# An antibody Fv against a Gammaproteobacteria tetratricopeptide repeat protein

A single histidine, able both to pack and to form hydrogen bonds, sits near the end of a helix in this largely helical site. The target was a tetratricopeptide repeat protein from a Gammaproteobacteria bacterium, and the binder was an antibody Fv. All structures, and every gain or loss in binding, were computed rather than measured.

Target: MANINSLTRMLERGQDSALLRFGLACAYLKEKPQDYQASLIQHLEQCLHLDPNYTAAYTMLAKAQIDQEAVSDAKRTLTAGIARASAQKDLQAEKTMAVFLKRISH

Starting design: VH: QVQLQETGGGLVQPGASMKLSCKASGFSMNYYLIYWVRQRPGQGLEWVAWILFRYGQTDYNDKVKGRATITRDTSSNTAYLQMSSLTSEDTAVYYCARKGGALDYWGQGTTVTVSS VL: DIVLTQTPLTLPVSPGQRATISCRASQSKGRNNKSKIQWYQQKPGQPPKLLVYWASNLYSGVPARFSGSGSGTDFTLTIHPVEPEDFATYFCQQQFLVLLTFGGGTKLEIK

In silico complex, binder last:
């Protein structure tokens, strides 16, 4: 299982990719080093910059933003994710994100 | 085949309100973010508002927040932008655009001129 | 906070030549070093028209003489060879999720 250190070394070698950024996000969420939340969000944001169609990253990012009480950011994340899931005909991801968006919208 | 058509522009007085329409044909707005983007005379482009058409989620540029409302009519495949308290800073061509991976289809624009 | 700076503001070229238009994102935090940029063409009295999305993907129906490249904070649109119908204003645009920022534009003029 890849850990933060091994994935960070790949990143430092210039191998930045959406897959690597998502792997880093997953590693941060699993290991939870002190103050990991900013790094988790940063890697997920970069994942979506590199591949806006990375459907799994939208839900994880929105959850991380809600955990940091950044509700406006989470709404933007879910809105973008719903649009991309719809364009890719990923009905399951679209419905999951739409339920999440409705729950946090008032 | 895919088309967006804006209507509702014209000459308005400062402090008045306007309501612009964007009707789509050849695709369903339900699968897209729909943006209103404006261009002031001799200037660049600036987003005004967007709506996630199927679900009704919206947001606004800070310059218009509090005086702009974007709405939709799903049965007519039409989005609307309503703005109040207009000033000369709101004089622009107003476009609606569909966002797929990018803003891939734009309407012809409708011109709003705010003058006293 | 992203600022897009386009250079040059005006680019005189002759038909048949190569035109290169630059777009730089000024925000230097890690989020921007892998930004995806769109390019639009606008002729007087017309709406913008998508040419390139996500830095280098040519939109359907756009002639192959247009190409986009770049990564991080520095992006270019290249037109080669320039045709008479290419004289127009070009805008770069960055998007992050639903947030859009446009560059100030580059006017391609006949030399």
């Amino acid at each position: 299982m890849a850990n933060i250190n091994s994935l960070t070394r790949m990143l430092e070698r210039g191998q930045d990719s959406a897959l690597l950024r998502f792997g880093l996000a997953c590693a941060y969420l699993k290991e939870k080093p002190q103050d990991y939340q900013a790094s988790l969000i940063q890697h997920l944001e970069q994942c979506l910059h590199l591949d806006p169609n990375y459907t799994a990253a939208y839900t994880m990012l929105a959850k991380a933003q809600i955990d940091q009480e950044a509700v406006s950011d989470a709404k933007r994340t879910l809105t973008a994710g719903i649009a991309r899931a719809s364009a890719q005909k990923d009905l399951q991801a679209e419905k999951t994100m739409a339920v999440f968006l409705k729950r946090i919208s008032h | 085949q895919v088309q967006l058509q804006e209507t509702g522009g014209g000459l308005v007085q400062p402090g008045a309100s306007m309501k612009l329409s964007c009707k789509a044909s050849g695709f369903s707005m339900n699968y897209y973010l729909i943006y209103w983007v404006r261009q002031r005379p001799g200037q660049g482009l600036e987003w005004v508002a967007w709506i996630l058409f199927r679900y009704g989620q919206t947001d606004y540029n800070d310059k218009v927040k509090g005086r702009a409302t974007i709405t939709r009519d799903t049965s007519s495949n039409t989005a609307y932008l309503q703005m109040s308290s207009l000033t000369s800073e709101d004089t622009a061509v107003y476009y609606c655009a569909r966002k797929g991976g990018a803003l891939d289809y734009w309407g012809q624009g409708t011109t709003v001129t705010v003058s006293s | 906070d992203i600022v897009l700076t386009q250079t040059p503001l005006t680019l005189p070229v002759s038909p048949g030549q190569r035109a290169t238009i630059s777009c730089r994102a000024s925000q230097s935090k890690g989020r921007n070093n892998k930004s995806k940029i769109q390019w639009y063409q606008q002729k007087p009295g017309q709406p913008p028209k998508l040419l390139v999305y996500w830095a280098s993907n040519l939109y359907s129906g756009v002639p192959a003489r247009f190409s986009g490249s770049g990564s991080g904070t520095d992006f270019t649109l290249t037109i080669h060879p320039v045709e008479p119908e290419d004289f127009a204003t070009y805008f770069c645009q960055q998007q992050f999720l639903v947030l859009l920022t446009f560059g100030g534009g580059t006017k391609l003029e006949i030399k």

Binder residues carry H: for the heavy chain or L: for the light chain, and target residues have no prefix. Numbering is sequential along each chain and follows no antibody scheme.

## Design 1: H:L33F/L:S35V

H:L33F/L:S35V, applied to the starting design, yielded a far looser predicted binder. H:Leu33 in CDR-H1 had rested on Thr79 and Ala83, while L:Ser35 in CDR-L1 had grazed His49. The variant could not be placed reliably on the target. A phenyl ring may have crowded the helix, but either replacement could have been responsible, and neither was kept.

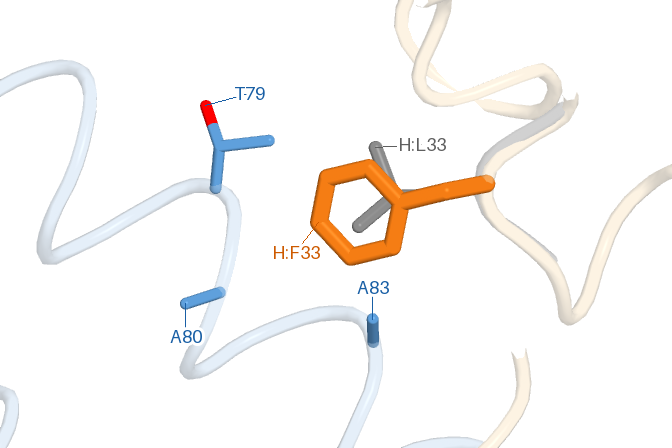
H:L33F overlaid on the earlier pose near Thr79, Ala80 and Ala83, with the old side chain gray, the new one orange and target residues blue. Here and below, any dashes link polar atoms that lie close in one sampled model; a bond that most other predictions lack is treated as absent in the text.

## Design 2: L:G30H/L:K34T

For L:G30H/L:K34T, the computed effect was inconsequential. In CDR-L1, L:His30 brushed Gln42, where glycine had made no lasting contact. L:Thr34 exchanged the lysine's packing on Gln46 for a backbone hydrogen bond to His49. Elsewhere, H:Leu33 lost its contact with Thr79 and H:Gln57 its hydrogen bond to Ser105. Gains and losses may have cancelled, and the starting design stayed.

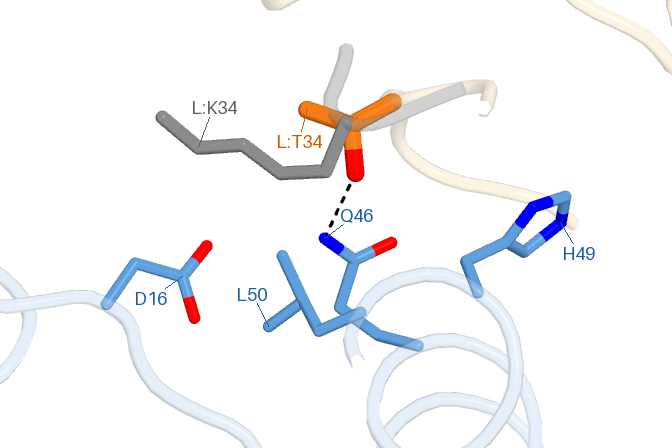
L:K34T with Asp16, Gln46, His49 and Leu50.

## Design 3: H:Y31A/L:F96Y

The H:Y31A/L:F96Y variant was predicted to bind more strongly than the starting design. In CDR-L3, L:Phe96 had lain against Glu45, and tyrosine formed a hydrogen bond to it. A hydroxyl plausibly suits a carboxylate better than a bare ring does. In CDR-H1, H:Tyr31 had only skimmed Ala83 and Ser86, and alanine still skimmed Ser86. Both replacements were carried forward, with their separate contributions unknown.

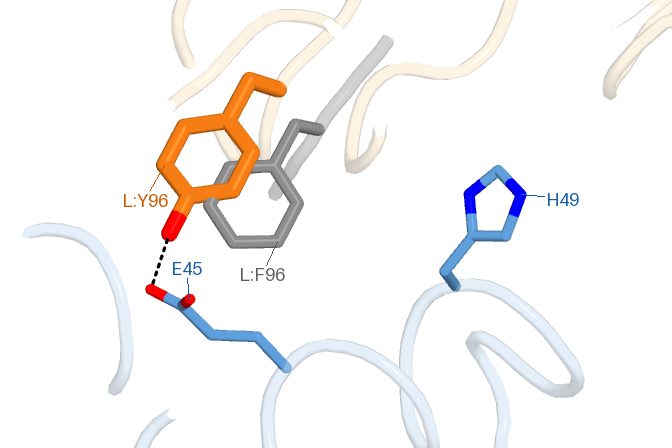
L:F96Y beside Glu45 and His49.

## Design 4: H:R54K/L:Y96F

With H:R54K/L:Y96F, the modelled binder underperformed the best design so far. Lysine preserved the salt bridge from H:Arg54 in CDR-H2 to Glu94, whereas L:Phe96 went back to packing on Glu45 without a hydrogen bond. L:Lys34 also shifted from Glu45 to His49, and L:Lys36 lost its hold on Pro52 and the His49 backbone. This fitted a useful role for the tyrosine hydroxyl, although the heavy-chain lysine may have cost something too. The pair was dropped.

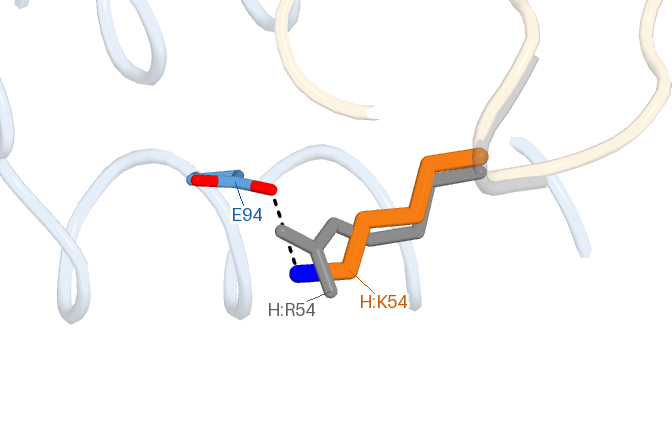
H:R54K opposite Glu94.

## Design 5: L:V98Y

With L:V98Y, predicted binding went down sharply. L:Val98 in CDR-L3 had nestled against Arg76, Thr79 and Ala80, and tyrosine left the complex without a dependable arrangement. As the only replacement, it accounted for the loss, probably because the ring could not fit so close to the helix. Valine stayed.

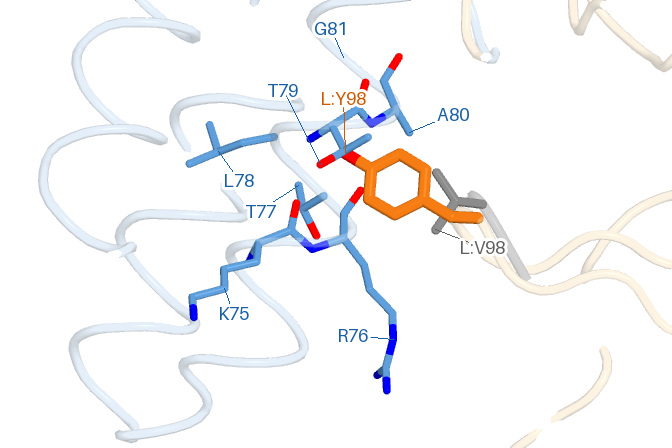
L:V98Y overlaid on the earlier pose, along the target stretch from Lys75 to Gly81.

## Design 6: L:K36L

L:K36L, applied to the best design so far, yielded a tighter predicted binder. L:Lys36 in CDR-L1 had packed against His49 and Pro52 and hydrogen-bonded to the His49 backbone. Leucine kept the packing without the bond, while L:Lys34 gained contacts with Gln46 and His49. An uncharged side chain seemed to suit the histidine and proline rings better than a positive one. The replacement was carried forward.

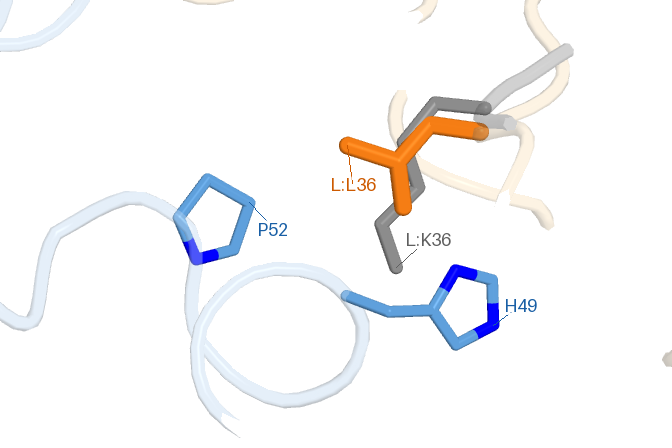
L:K36L against His49 and Pro52.

## Design 7: H:A31R/L:L36Q

The computed verdict on H:A31R/L:L36Q was neutral. H:Arg31 reached further than alanine, bonding to the Ser86 backbone and lying against Lys89. L:Gln36 kept the Pro52 contact and traded packing on His49 for a hydrogen bond to its backbone, while L:Lys34 lost His49. The new bonds brought no net gain, perhaps because polar groups must shed water to form them. Neither replacement was adopted.

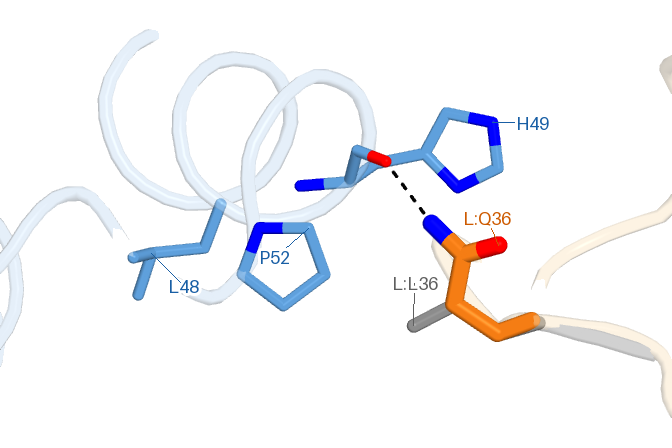
L:L36Q with Leu48, His49 and Pro52.

## Design 8: H:L52V/L:S35L

The H:L52V/L:S35L variant was predicted to bind far less strongly than the best design so far. H:Leu52 in CDR-H2 had covered Thr79 and Ile82, and L:Ser35 had made a backbone hydrogen bond to His49. No trustworthy binding mode emerged. Valine may have been too short for the helix, or leucine too bulky for CDR-L1, and both were discarded.

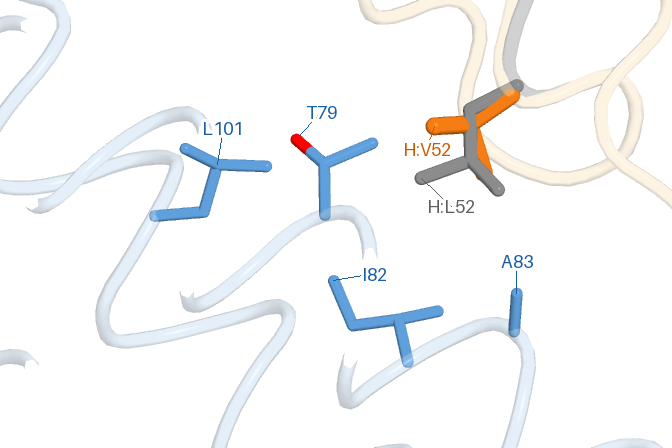
H:L52V with Thr79, Ile82, Ala83 and Leu101.

## Design 9: H:L52W/H:Y55H

With H:L52W/H:Y55H, the modelled binder fell far short of the best design so far. H:Leu52 had contacted Thr79 and Ile82, while H:Tyr55 had lain across Ile82, Glu94 and Ala98 and hydrogen-bonded to Glu94. The variant's placement was uncertain, so its contacts could not be read. Changing both CDR-H2 partners of Ile82 may have spoiled a close fit. Neither replacement was kept.

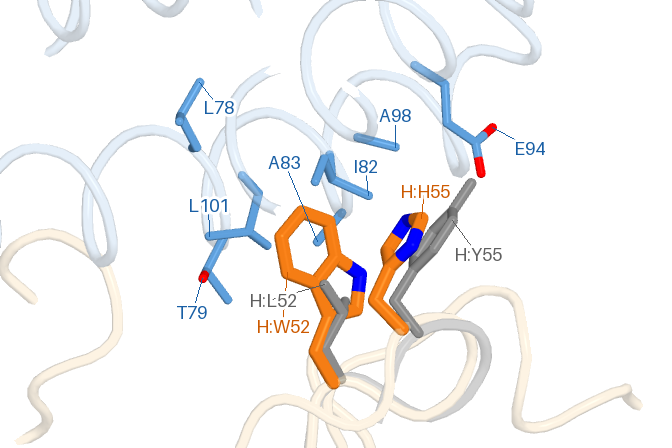
H:L52W/H:Y55H overlaid on the earlier pose near Thr79, Ile82, Glu94 and Ala98.

## Design 10: H:L52H/H:G101Y

Under H:L52H/H:G101Y, expected binding dropped steeply. H:His52 retained Ile82 but lost Thr79. In CDR-H3, H:Tyr101 packed against Arg84, which glycine had only grazed, and L:Ser35 lost its backbone bond to His49. Every design that replaced H:Leu52 had now fared much worse, suggesting that its nonpolar shape mattered, although each carried a second replacement. The pair was set aside.

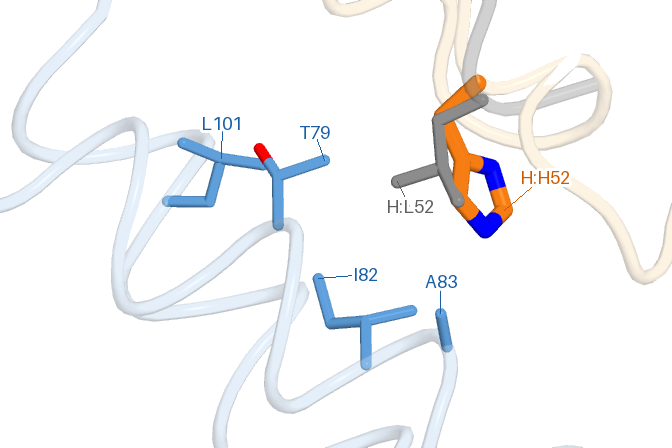
H:L52H among Thr79, Ile82, Ala83 and Leu101.

## Design 11: H:A31R/H:L33Q

Applying H:A31R/H:L33Q yielded a much looser predicted binder. H:Leu33 had sat against Ala83, whereas glutamine made only glancing contact with Thr79 and Ala83. H:Arg31, peripheral like the alanine before it, brushed Ser86 and Lys89. Because that arginine had been tolerated in design 7, the loss of nonpolar packing from H:Leu33 was the likelier cause. Both replacements were dropped.

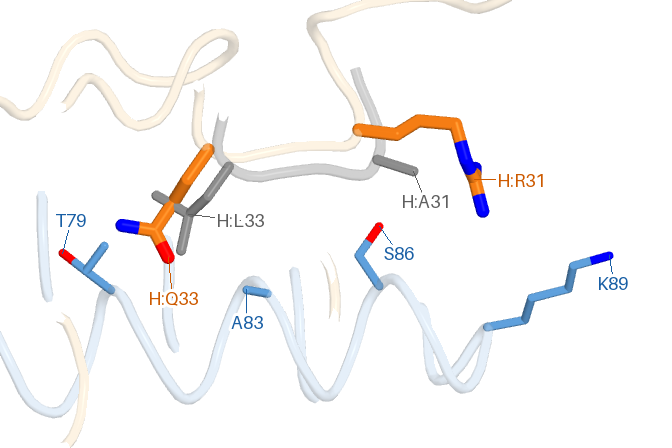
H:A31R/H:L33Q with Thr79, Ala83, Ser86 and Lys89.

## Design 12: H:G101S/L:A55D

For H:G101S/L:A55D, the computed effect was beneficial. H:Ser101 touched Arg84 as lightly as glycine had. L:Asp55 in CDR-L2 came just within reach of His49, where alanine had made no stable contact. These faint contacts did not explain the gain, though serine might have steadied CDR-H3, or aspartate offered the histidine a favorable charge. Both were carried forward.

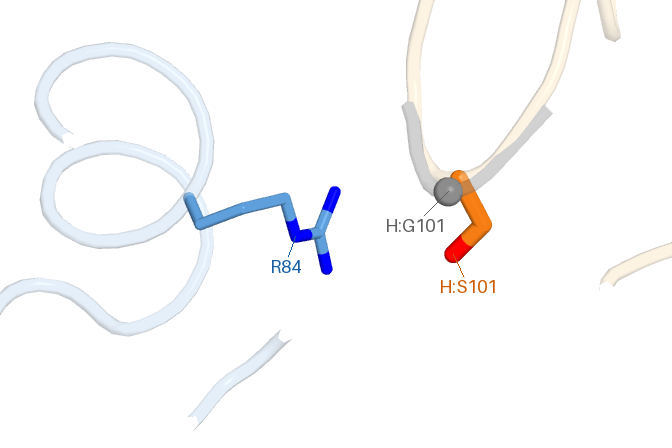
H:G101S next to Arg84.

## Design 13: H:L33D/L:R31K

The H:L33D/L:R31K variant was expected to bind much more weakly than the best design so far. H:Leu33 had packed against Ala83, while L:Arg31 in CDR-L1 had scarcely reached Asp73. The variant found no reliable position on the target. Placing a carboxylate against a nonpolar patch seemed more damaging than exchanging two positive residues, though the effects were not separated. Neither was retained.

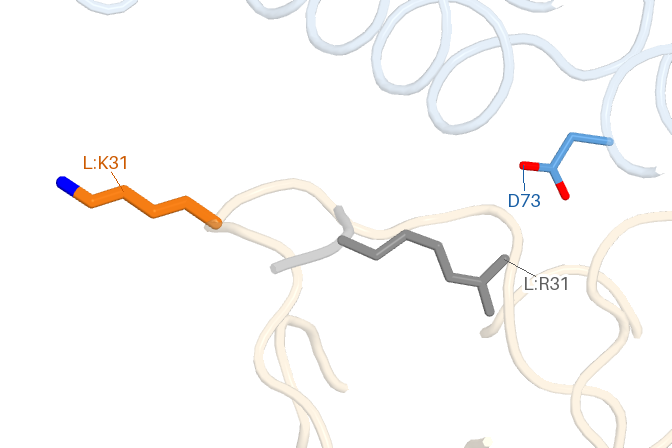
L:R31K overlaid on the earlier pose near Asp73.

## Design 14: H:A31V/L:N32D

With H:A31V/L:N32D, predicted binding stayed about level. H:Ala31 had by now formed a backbone hydrogen bond to Ser86, which became a light touch with valine. In CDR-L1, L:Asp32 lost the asparagine's faint contacts with Gln42 and Glu45. Both positions appeared peripheral, and the best design so far was unchanged.

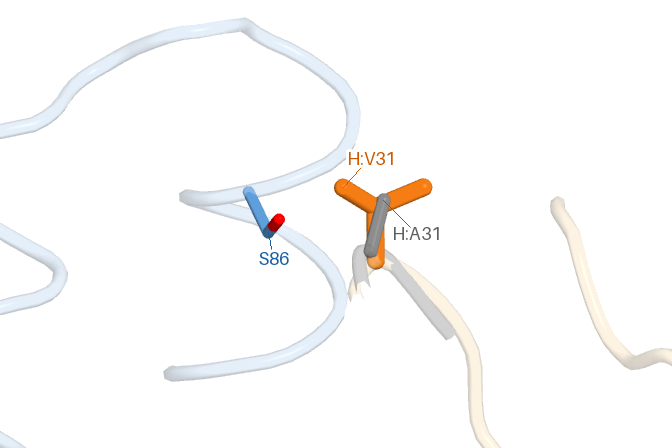
H:A31V beside Ser86.

## Design 15: H:Y55W/L:V98L

With H:Y55W/L:V98L, the modelled binder greatly underperformed the best design so far. H:Trp55 kept the tyrosine's hydrogen bond to Glu94 and its packing on Glu94 and Ala98, but lost Ile82. L:Leu98 met Arg76, Thr79 and Ala80 just as valine had. The missing Ile82 contact, crowding by the longer leucine, or both could have caused the loss. The pair was discarded.

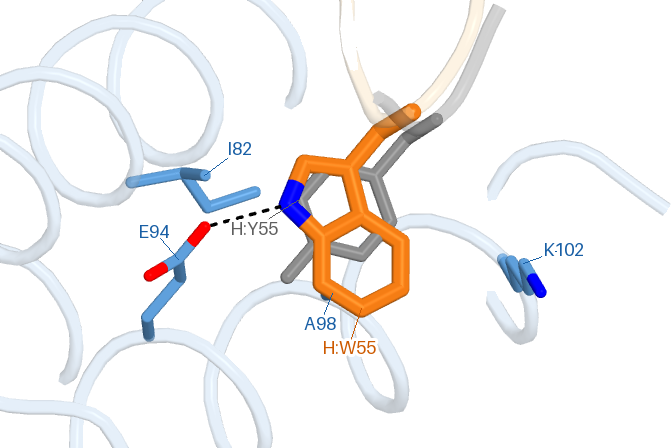
H:Y55W with Ile82, Glu94, Ala98 and Lys102.

## Design 16: L:L36W/L:L97F

L:L36W/L:L97F yielded a binder predicted to be roughly equivalent to the best design so far. L:Trp36 kept His49 and Pro52, reached Leu48, and hydrogen-bonded to the His49 side chain and backbone. In CDR-L3, L:Phe97 kept Thr77 and Ala80, gave up Arg76, and added Leu48, Tyr58 and Leu61. Elsewhere, H:Leu33 gained packing on Thr79 and L:Tyr96 on Glu45, but H:Gly100 lost its backbone bond to Arg84. The larger rings apparently had room without offering a net advantage, and were not adopted.

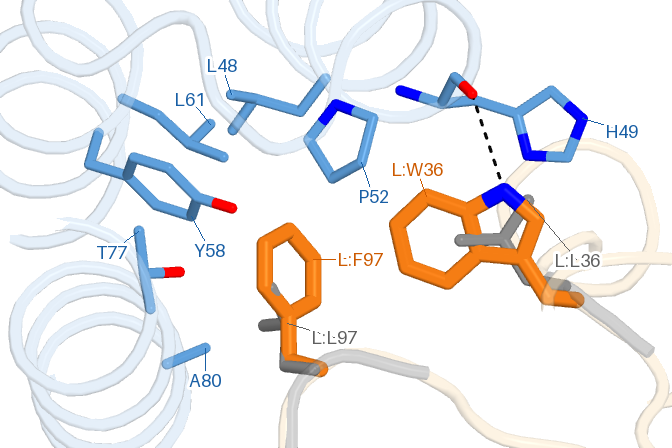
L:L36W/L:L97F with Leu48, His49, Pro52, Tyr58, Leu61, Thr77 and Ala80.

## Design 17: H:Y55W/L:D55S

The computed effect of H:Y55W/L:D55S was detrimental. H:Trp55 again held Glu94 and Ala98 while losing Ile82, and L:Ser55 lost the aspartate's slight contact with His49. The repeated loss suggested that tyrosine's reach to Ile82 mattered. The steeper fall in design 15 hinted that L:Leu98 had carried its own cost. Neither replacement was kept.

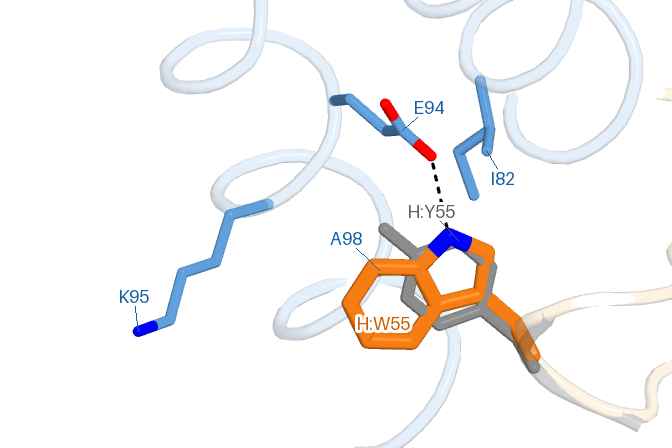
H:Y55W near Ile82, Glu94, Lys95 and Ala98.

## The resulting binder

Design 12 was the best overall and was predicted to bind far better than the start. It carried H:Y31A/H:G101S/L:K36L/L:A55D/L:F96Y, and its interface was modelled with confidence.

Final design: VH: QVQLQETGGGLVQPGASMKLSCKASGFSMNAYLIYWVRQRPGQGLEWVAWILFRYGQTDYNDKVKGRATITRDTSSNTAYLQMSSLTSEDTAVYYCARKGSALDYWGQGTTVTVSS VL: DIVLTQTPLTLPVSPGQRATISCRASQSKGRNNKSLIQWYQQKPGQPPKLLVYWDSNLYSGVPARFSGSGSGTDFTLTIHPVEPEDFATYFCQQQYLVLLTFGGGTKLEIK

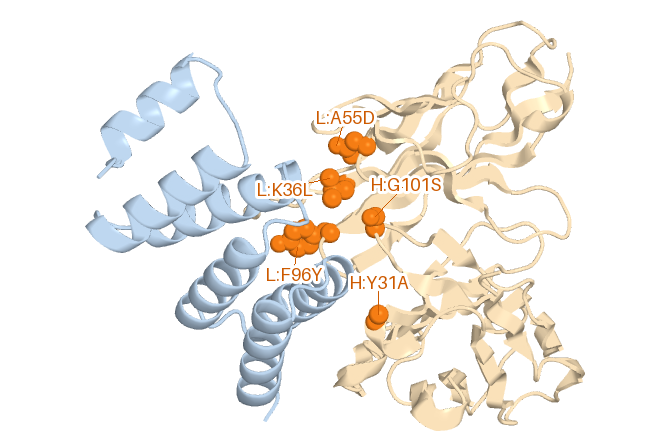
The whole final complex, with the target pale blue, the binder pale orange and side chains that differ from the start as orange spheres.

## What this target wants

The predictions favored closely fitted, aliphatic side chains against the helix from Arg76 to Ala83: H:Leu33, H:Leu52 and L:Val98. H:Trp50, L:Leu97 and L:Leu99 completed that surface, with H:Gly100 and L:Trp54 meeting Arg84. At the glutamates, they favored tyrosines offering hydrogen bonds. L:Tyr96 served Glu45, and H:Tyr55 served Glu94 while also covering Ile82, beside the salt bridge from H:Arg54.

Against His49 and Pro52, the predictions preferred uncharged L:Leu36 to lysine, and tolerated glutamine or tryptophan in paired replacements. H:Ser101 and L:Asp55 were favored together for unclear reasons, while the H:Ala31 position appeared permissive.

The clearest thing to avoid was a large ring in place of L:Val98. Designs replacing H:Leu33, H:Leu52 or H:Tyr55 also consistently lost predicted binding, although that evidence came only from pairs. Added contacts alone did not ensure a gain, and the predictions favored preserving the fit on the central helix while adjusting charge and hydrogen bonding around Glu45 and His49.